The starting design was a nanobody modelled against a GntR family transcriptional regulator from Bacillales, with CDR2 lying along the target's N-terminal segment and CDR1 spanning helices from distant parts of the chain. Gains, losses and unchanged binding were all assessed by computation, and the structures were likewise predicted rather than measured.

Target sequence: MTISKTLTAKEYAYSELKEQILKLQLTPGTKISEKTMAERLQVSRTPIREAFLRLAQEELLTIIPQSGTFVSLINLDFAEEARFVREQIETAVAALCCETIHHESLVRLEANIKMQEYSARTDIEPHEKNQFFDLDEQFHKELFDWSGKQRTWQMLQGMTAHLNRFRLLRLMAKETFDKEILIDQHKAIYSAICNQNKAEVKKIETEHLRLMLSEKEILLREFPEYFSRN

Starting nanobody, numbered sequentially rather than by an antibody scheme: EVQLVESGGGVVQPGGSLRLSCAASGFRLRYVRTYWYRQAAGIERELIASINKQREVYYVDSVKGRFTISRDNSENTMYLQMNSLRAEDTGLYYCAADGGPFPDGLPDYWGQGTLVTVSS

Modelled complex:
């Protein structure tokens, strides 16, 4: 039996806004206001103001004095820095998974990959892209949980928002990019861990986390209005 | 095809209880945020409760402590347990899922609603 956590108005406002920004439901560059958001979420302005300030600190909102508050454009330099940090840490984390086989984690990873395959092959409603993204996140999070690096995963979430919006945009551009390369790389990571092959898992993780480097110019051309310029 | 179907509405006396169900098809509730709204005659729909992917819940003040939202992932069904019902709780109850673009702030998918009447 799972006990539900009841959110305060502040936690609720923050969680709702953040998810809509990260899911690109509130698209980059959209102007928002405390009044409109408080009305729509049916909370007072105080929890909304606090959520706006927190989201601005997380670089998800841009508060421009006398002009308003806007959903931040995707900054490719911020995304690249997060990708760099994630590459260094997650390759080490994946190598740790090779040192000690944890059978429950292997079962969860295999099940997760099968759900990714199902999600990629079904013609379901527009929220399908969010489902695949959540499965992708769960796959990588499992590696951190397995290796005992749960706090490290949480730290990374504090800097990955621009990278994650880029990744979701990639998934939404399904006529341009194939999800199968991601699934194939996840399968290869899983197999390398099963074989306790540290060198192979590091190689595959590096290739996987560097996909952004080859894909960013295409997404910038396809969605120029979503990206900031340096 | 995405569908949400509510059930469990009816007539109840003040102080009574009802349990509403929202069965989903065409998608899995575990991957989206879902909501209960209610609409009294001549009034706009109002949010009353929400549950997210991590089963974190939110209640508006008027129902806090009396209503409980929950989700059964194996049945792909969301519930609203309504206790200590008051006349003011009378209305059409909708389940809703996923968020549309702000600033509209309304979910993309809605059921047809189930009627709850609280009267002596």
């Amino acid at each position: 039996m799972t006990i539900s956590k009841t959110l305060t108005a502040k936690e609720y406002a923050y969680s709702e806004l953040k998810e809509q920004i990260l899911k690109l439901q509130l698209t980059p560059g959209t102007k928002i206001s405390e009044k409109t958001m408080a009305e729509r979420l049916q909370v007072s302005r105080t929890p909304i103001r606090e959520a706006f300030l927190r989201l601005a600190q997380e670089e998800l909102l841009t508060i421009i004095p006398q002009s308003g508050t806007f959903v931040s454009l995707i900054n490719l330099d911020f995304a690249e820095e997060a990708r760099f940090v994630r590459e260094q840490i997650e390759t080490a984390v994946a190598a740790l998974c090779c040192e000690t086989i944890h059978h429950e984690s292997l079962v969860r990873l295999e099940a997760n990959i099968k759900m990714q395959e199902y999600s990629a092959r079904t013609d379901i409603e527009p929220h399908e892209k969010n489902q695949f993204f959540d499965l992708d996140e769960q796959f990588h999070k499992e590696l951190f949980d397995w290796s005992g690096k749960q706090r490290t995963w949480q730290m990374l979430q504090g800097m990955t928002a621009h990278l994650n919006r880029f990744r979701l945009l990639r998934l939404m551009a399904k006529e341009t990019f194939d999800k199968e390369i991601l699934i194939d790389q996840h399968k290869a990571i899983y197999s390398a861990i099963c074989n306790q092959n540290k060198a192979e898992v590091k190689k595959i993780e590096t290739e996987h986390l560097r996909l952004m480097l080859s894909e960013k110019e295409i997404l910038l051309r396809e969605f120029p209005e979503y990206f900031s310029r340096n | 095809e995405v569908q949400l179907v509510e059930s469990g509405g009816g007539v109840v006396q003040p102080g009574g209880s009802l349990r509403l169900s929202c069965a989903a098809s065409g998608f899995r509730l575990r991957y989206v945020r879902t909501y209960w709204y209610r609409q009294a005659a001549g009034i706009e729909r109002e949010l009353i409760a929400s549950i997210n992917k991590q089963r974190e819940v939110y209640y508006v003040d008027s129902v806090k402590g009396r209503f409980t939202i929950s989700r059964d992932n194996s049945e792909n069904t969301m519930y609203l347990q309504m206790n200590s019902l008051r006349a003011e709780d009378t209305g059409l109850y909708y389940c809703a899922a996923d968020g549309g673009p702000f600033p509209d702030g309304l979910p993309d998918y809605w059921g047809q609603g189930t009627l709850v009447t609280v009267s002596s």

In CDR2, Val57 paired its backbone with target Lys5 and Leu7, Tyr58 rested against target Thr8, Ala9, Tyr12 and Val43, and Lys53 formed salt bridges with target Glu19 and Asp134. Arg33 and Tyr35 of CDR1 met target Glu16, while CDR3 hydrogen-bonded to target Gln25 and Arg40.

The first variant had serine in place of Val32, which lay against target His127, and alanine in place of Pro101, which grazed target Gln25. It was predicted to bind much more tightly and became the current lead. Ser32 had no stable partner and Ala101 remained peripheral. The backbone of framework Arg45 gained a hydrogen bond to target Gln42, while Arg33 lost its salt bridge to target Glu19. The loops may have settled more favorably, but the contacts did not explain so large a gain.

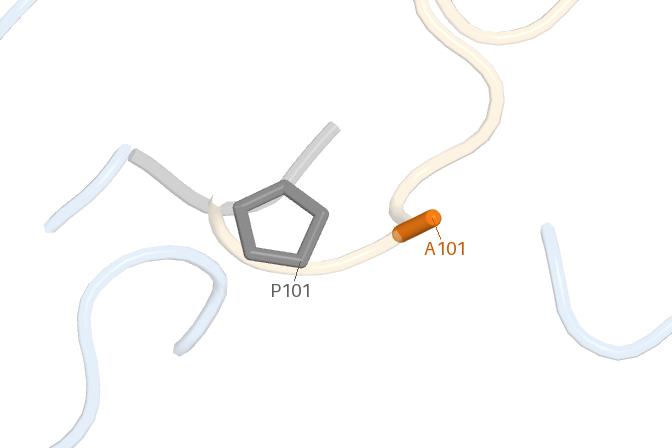
Alanine (orange) in place of Pro101 (gray), with the old binder laid onto the new pose; target residues, blue in other close-ups, are too distant to appear. These views use one predicted model apiece and draw its polar contacts as dashes; the description keeps to bonds found in a majority of the models.

The next variant combined serine in place of Phe27, isoleucine in place of Arg55 and proline in place of Val57. The original residues contacted target Glu128, Ser4 and the stretch from Ser4 to Leu7, respectively. Binding was predicted to be much weaker, and no reliable pose emerged. Proline lacks an amide hydrogen and probably disrupted the backbone pairing, although its effect was not isolated.

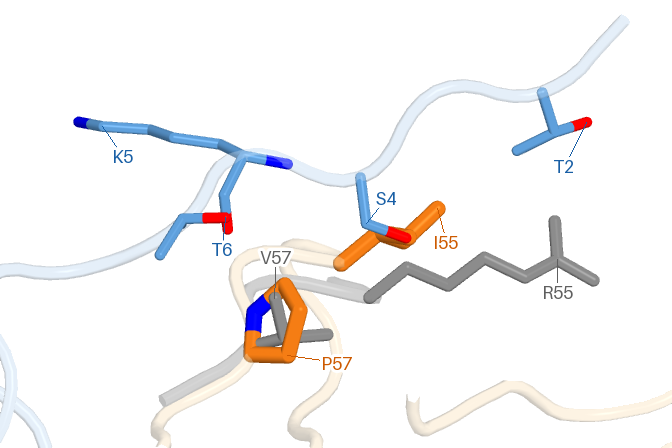
Proline in place of Val57 and isoleucine in place of Arg55, laid onto the earlier pose beside target Thr2, Ser4, Lys5 and Thr6.

Lysine in place of Ser50 altered a CDR2 residue that only brushed target Tyr12. This variant was predicted to bind far more weakly and could not be placed with confidence. A long, charged side chain probably did not fit the space around the serine.

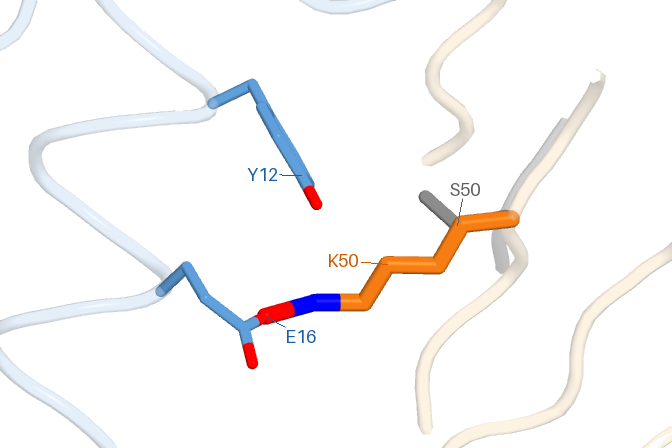
Lysine in place of Ser50, with target Tyr12 and Glu16.

Histidine was tried in place of Arg55, whose backbone hydrogen-bonded to target Ser4. Predicted binding was about the same, and the current lead stood. His55 lay against target Thr2, perhaps offsetting the lost bond.

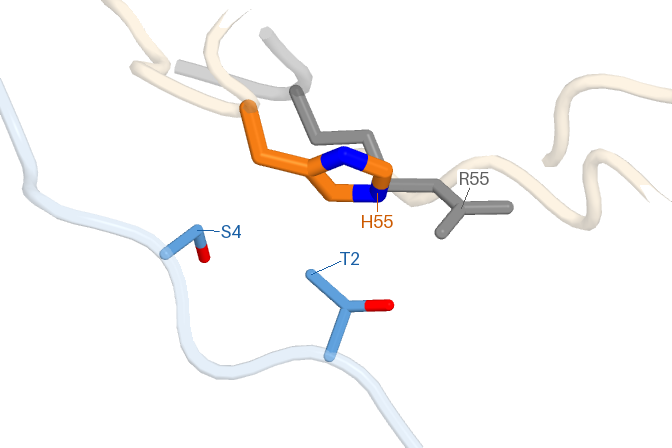
Histidine in place of Arg55, with target Thr2 and Ser4.

Another variant carried lysine in place of Gly26, methionine in place of Ser50 and valine in place of Tyr58. The first two positions lightly touched target Glu128 and Tyr12, respectively, whereas Tyr58 covered target Thr8, Ala9 and Tyr12. The prediction was much weaker binding, without a dependable pose. Lost aromatic packing or crowding at position 50 could have been responsible.

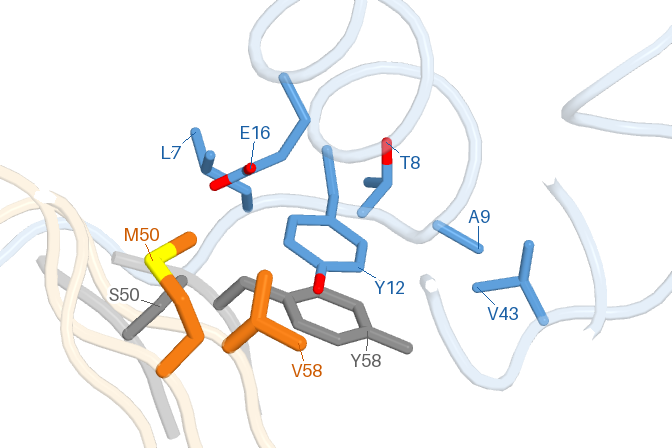
Valine in place of Tyr58 and methionine in place of Ser50, with target residues including Thr8, Ala9, Tyr12 and Glu16.

Isoleucine in place of Tyr58 changed only the residue covering that patch. The variant was predicted to bind much more weakly, and its position on the target was uncertain. Hydrophobicity alone appeared insufficient, perhaps because a branched chain cannot reproduce a ring's broad face.

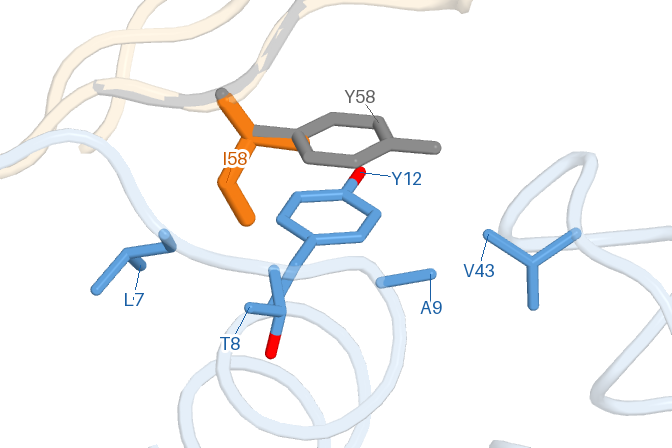
Isoleucine in place of Tyr58, laid onto the earlier pose beside target Leu7, Thr8, Ala9, Tyr12 and Val43.

Proline in place of Tyr58 was then combined with methionine in place of Phe27, which contacted target Glu128, and glutamate in place of Tyr35, which hydrogen-bonded to target Glu16. Predicted binding weakened sharply, leaving no convincing pose. Besides removing aromatic rings, the mutations would have set one carboxylate beside another at target Glu16, a likely source of repulsion.

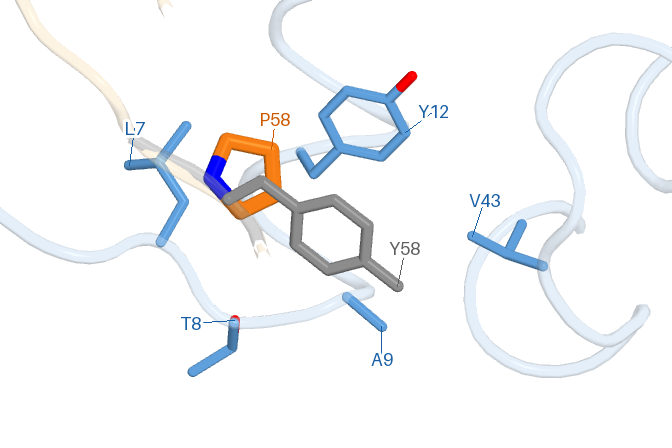
Proline in place of Tyr58, laid onto the earlier pose near target Thr8, Ala9 and Tyr12.

A further variant had arginine in place of Tyr31, lysine in place of Arg33 and alanine in place of Pro103. Tyr31 lay against target Gln131 and Asp134, Arg33 contacted target Glu16, Glu19 and Gln25, and Pro103 skimmed target Gln25, Leu26 and Arg40. The combination was predicted to bind far more weakly. Yet Arg31 formed a salt bridge with target Glu128, Lys33 paired with target Glu16 and Glu19, and the Ala103 backbone bonded to target Arg40. These gains apparently could not offset lost packing by Phe27, Tyr31 and Tyr35 and the broken bridge from Lys53 to target Glu19.

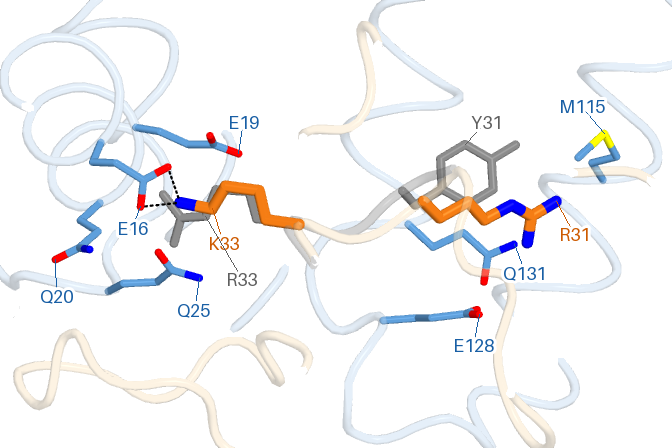
Lysine in place of Arg33 and arginine in place of Tyr31, with target residues including Glu16, Glu19, Glu128 and Gln131.

Tyrosine in place of Arg55 revisited the backbone contact with target Ser4. Predicted binding hardly changed, and the mutation was not kept. The ring lay against target Thr2 and Ser4, but packing on this possibly flexible chain end seemed to bring little net benefit.

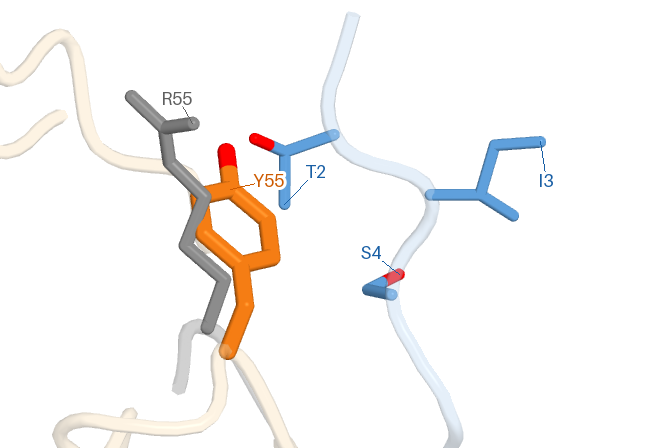
Tyrosine in place of Arg55, with target Thr2, Ile3 and Ser4.

Arginine in place of Gly26 and glycine in place of Ala101 altered residues in marginal contact with target Glu128 and Gln25, respectively. The variant was predicted to bind about as tightly as the current lead and was set aside. Arg26 found no lasting partner and Gly101 stayed marginal, suggesting tolerant positions, although Gly99 gained a backbone bond to target His127.

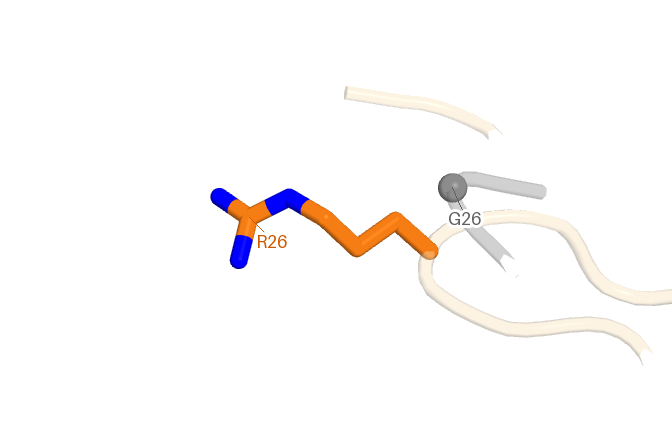
Arginine in place of Gly26, with no target residue near enough to draw.

Valine in place of Tyr58, the ring over target Thr8, Ala9 and Tyr12, was then tried alone. The variant was predicted to bind far more weakly and had no trustworthy pose. This mutation thus sufficed for a large loss without any change at positions 26 or 50, probably because valine, like isoleucine, could not cover the patch.

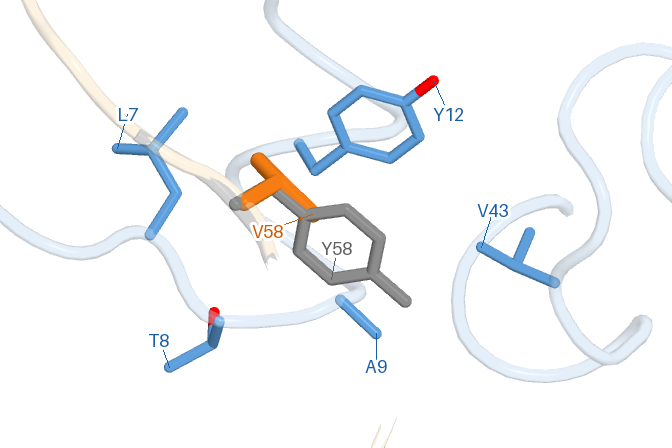
Valine in place of Tyr58, laid onto the earlier pose beside target Leu7, Thr8, Ala9, Tyr12 and Val43.

Next came phenylalanine in place of Tyr31, asparagine in place of Asp98 and proline in place of Phe102. Tyr31 contacted target Gln131 and Asp134; in CDR3, Asp98 hydrogen-bonded to target Gln25 and Phe102 rested on target Leu24, Gln25 and Thr27. Predicted to bind more tightly, this variant became the current lead. Phe31 additionally reached target Leu135, Asn98 preserved the hydrogen bond, and Pro102 had no consistent contact. The less polar ring plausibly suited the leucine, but no single mutation could be credited.

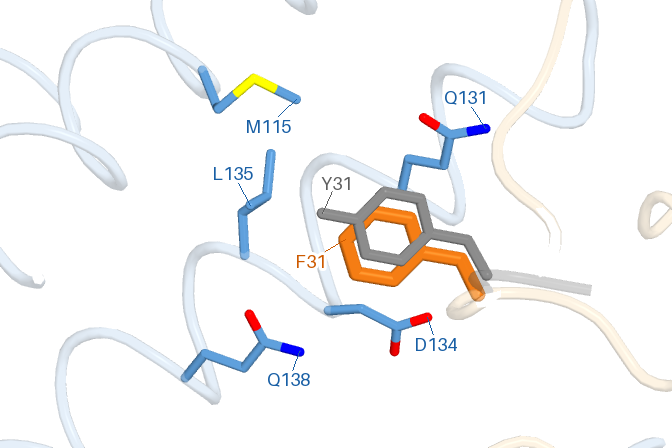
Phenylalanine in place of Tyr31, with target Met115, Gln131, Asp134, Leu135 and Gln138.

Histidine in place of Lys53, which bridged target Glu19 and Asp134, was paired with threonine in place of Asn98, which bonded to target Gln25. Much weaker binding was predicted. His53 only grazed target Glu19, and Thr98 lost the hydrogen bond. Shorter and mostly uncharged, histidine probably could not span the two acids, though either mutation may have contributed.

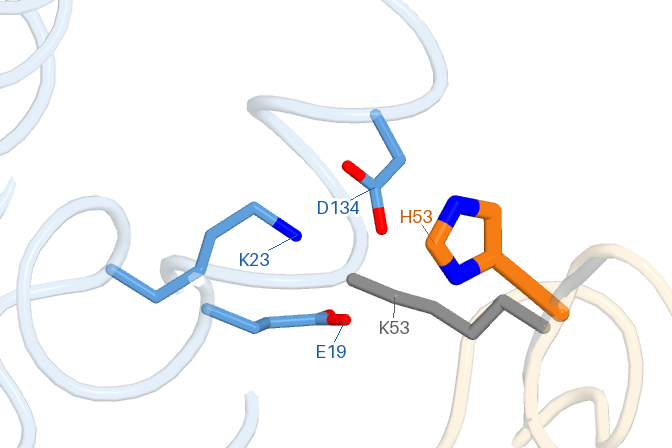
Histidine in place of Lys53, with target Glu19, Lys23 and Asp134.

Another variant had tyrosine in place of both Phe27 and Arg55, which contacted target His127 and Ser4, respectively, and glutamine in place of Gly99, which brushed target Pro126, His127 and Asn130. It was predicted to bind more weakly. Tyr27 kept its partner, Tyr55 met target Thr2, Ser4 and Lys5, and Gln99 reached target Gln20 and Gln25. Arg33 traded hydrogen bonds to target Glu16 and Gln25 for bonds to target Ser15, a possibly costly rearrangement, but the contacts gave no clear cause.

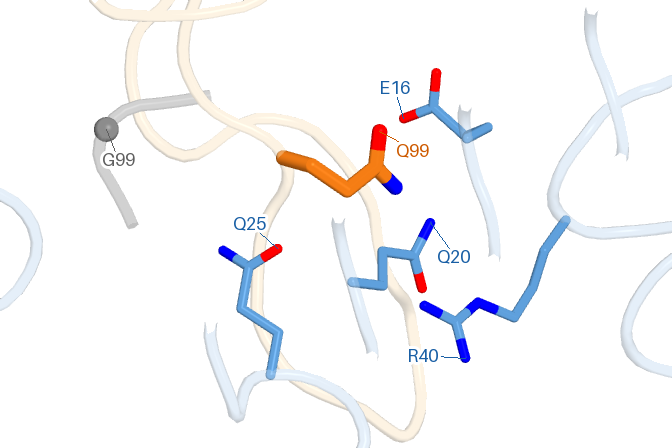
Glutamine in place of Gly99, with the old binder laid onto the new pose beside target Glu16, Gln20, Gln25 and Arg40.

Phenylalanine in place of Arg28 changed a CDR1 residue that scarcely reached target Gln131. This variant was predicted to bind more tightly and became the current lead. Phe28 lay against target Met115 and Gln131, its backbone bonding to the latter, and Phe27 shifted from target His127 to Gln131. An aromatic ring probably suited the nonpolar methionine better than a charged side chain did.

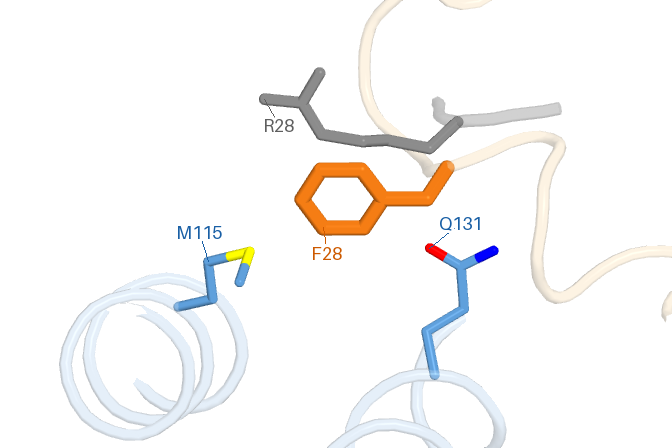
Phenylalanine in place of Arg28, with target Met115 and Gln131.

Glycine in place of Arg55 removed the side chain of the residue bonded to target Ser4. Predicted binding was essentially unchanged, and the current lead was retained. Gly55 made the same backbone bond, suggesting that the side chain contributed little.

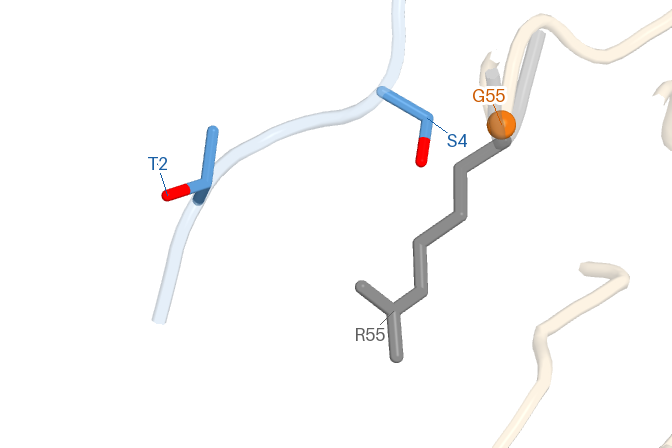
Glycine in place of Arg55, with target Thr2 and Ser4.

The best design overall carried Phe28, Phe31, Ser32, Asn98, Ala101 and Pro102, and was predicted to bind far more tightly than the starting nanobody, with a confidently modelled interface.

Final nanobody: EVQLVESGGGVVQPGGSLRLSCAASGFFLRFSRTYWYRQAAGIERELIASINKQREVYYVDSVKGRFTISRDNSENTMYLQMNSLRAEDTGLYYCAANGGAPPDGLPDYWGQGTLVTVSS

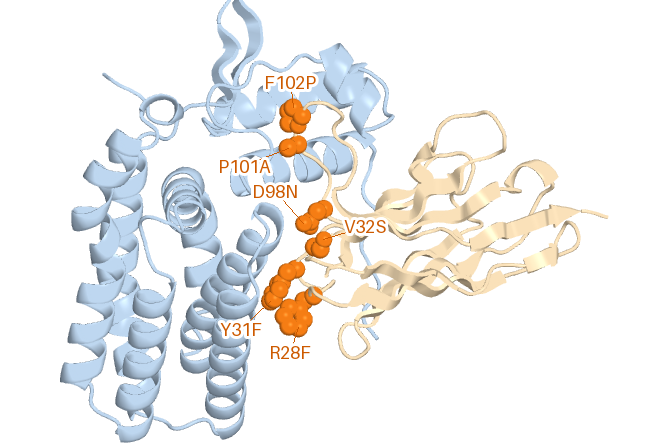
The final complex, with the target in pale blue, the binder in pale orange and side chains that differ from the start as orange spheres.

Against this target, the predictions favored a binder anchored by CDR2, with the Val57 backbone paired to target Lys5 and Leu7, the Tyr58 ring over target Thr8, Ala9 and Tyr12, and a long cation at position 53 between target Glu19 and Asp134. In CDR1, they favored keeping Arg33 and Tyr35 beside target Glu16 and placing phenylalanine at position 28, and probably 31, on the surface formed by target Met115, Gln131 and Leu135. Small residues at 32 and 101 were favored as a pair, CDR3 supplied backbone bonds to target Gln25 and Arg40, and position 55 tolerated varied side chains. The clearest things to avoid were branched aliphatic residues at 58 and lysine at 50. Proline at 57, glutamate at 35, arginine at 31 and histidine at 53 also appeared unfavorable, though each was tried only alongside other mutations.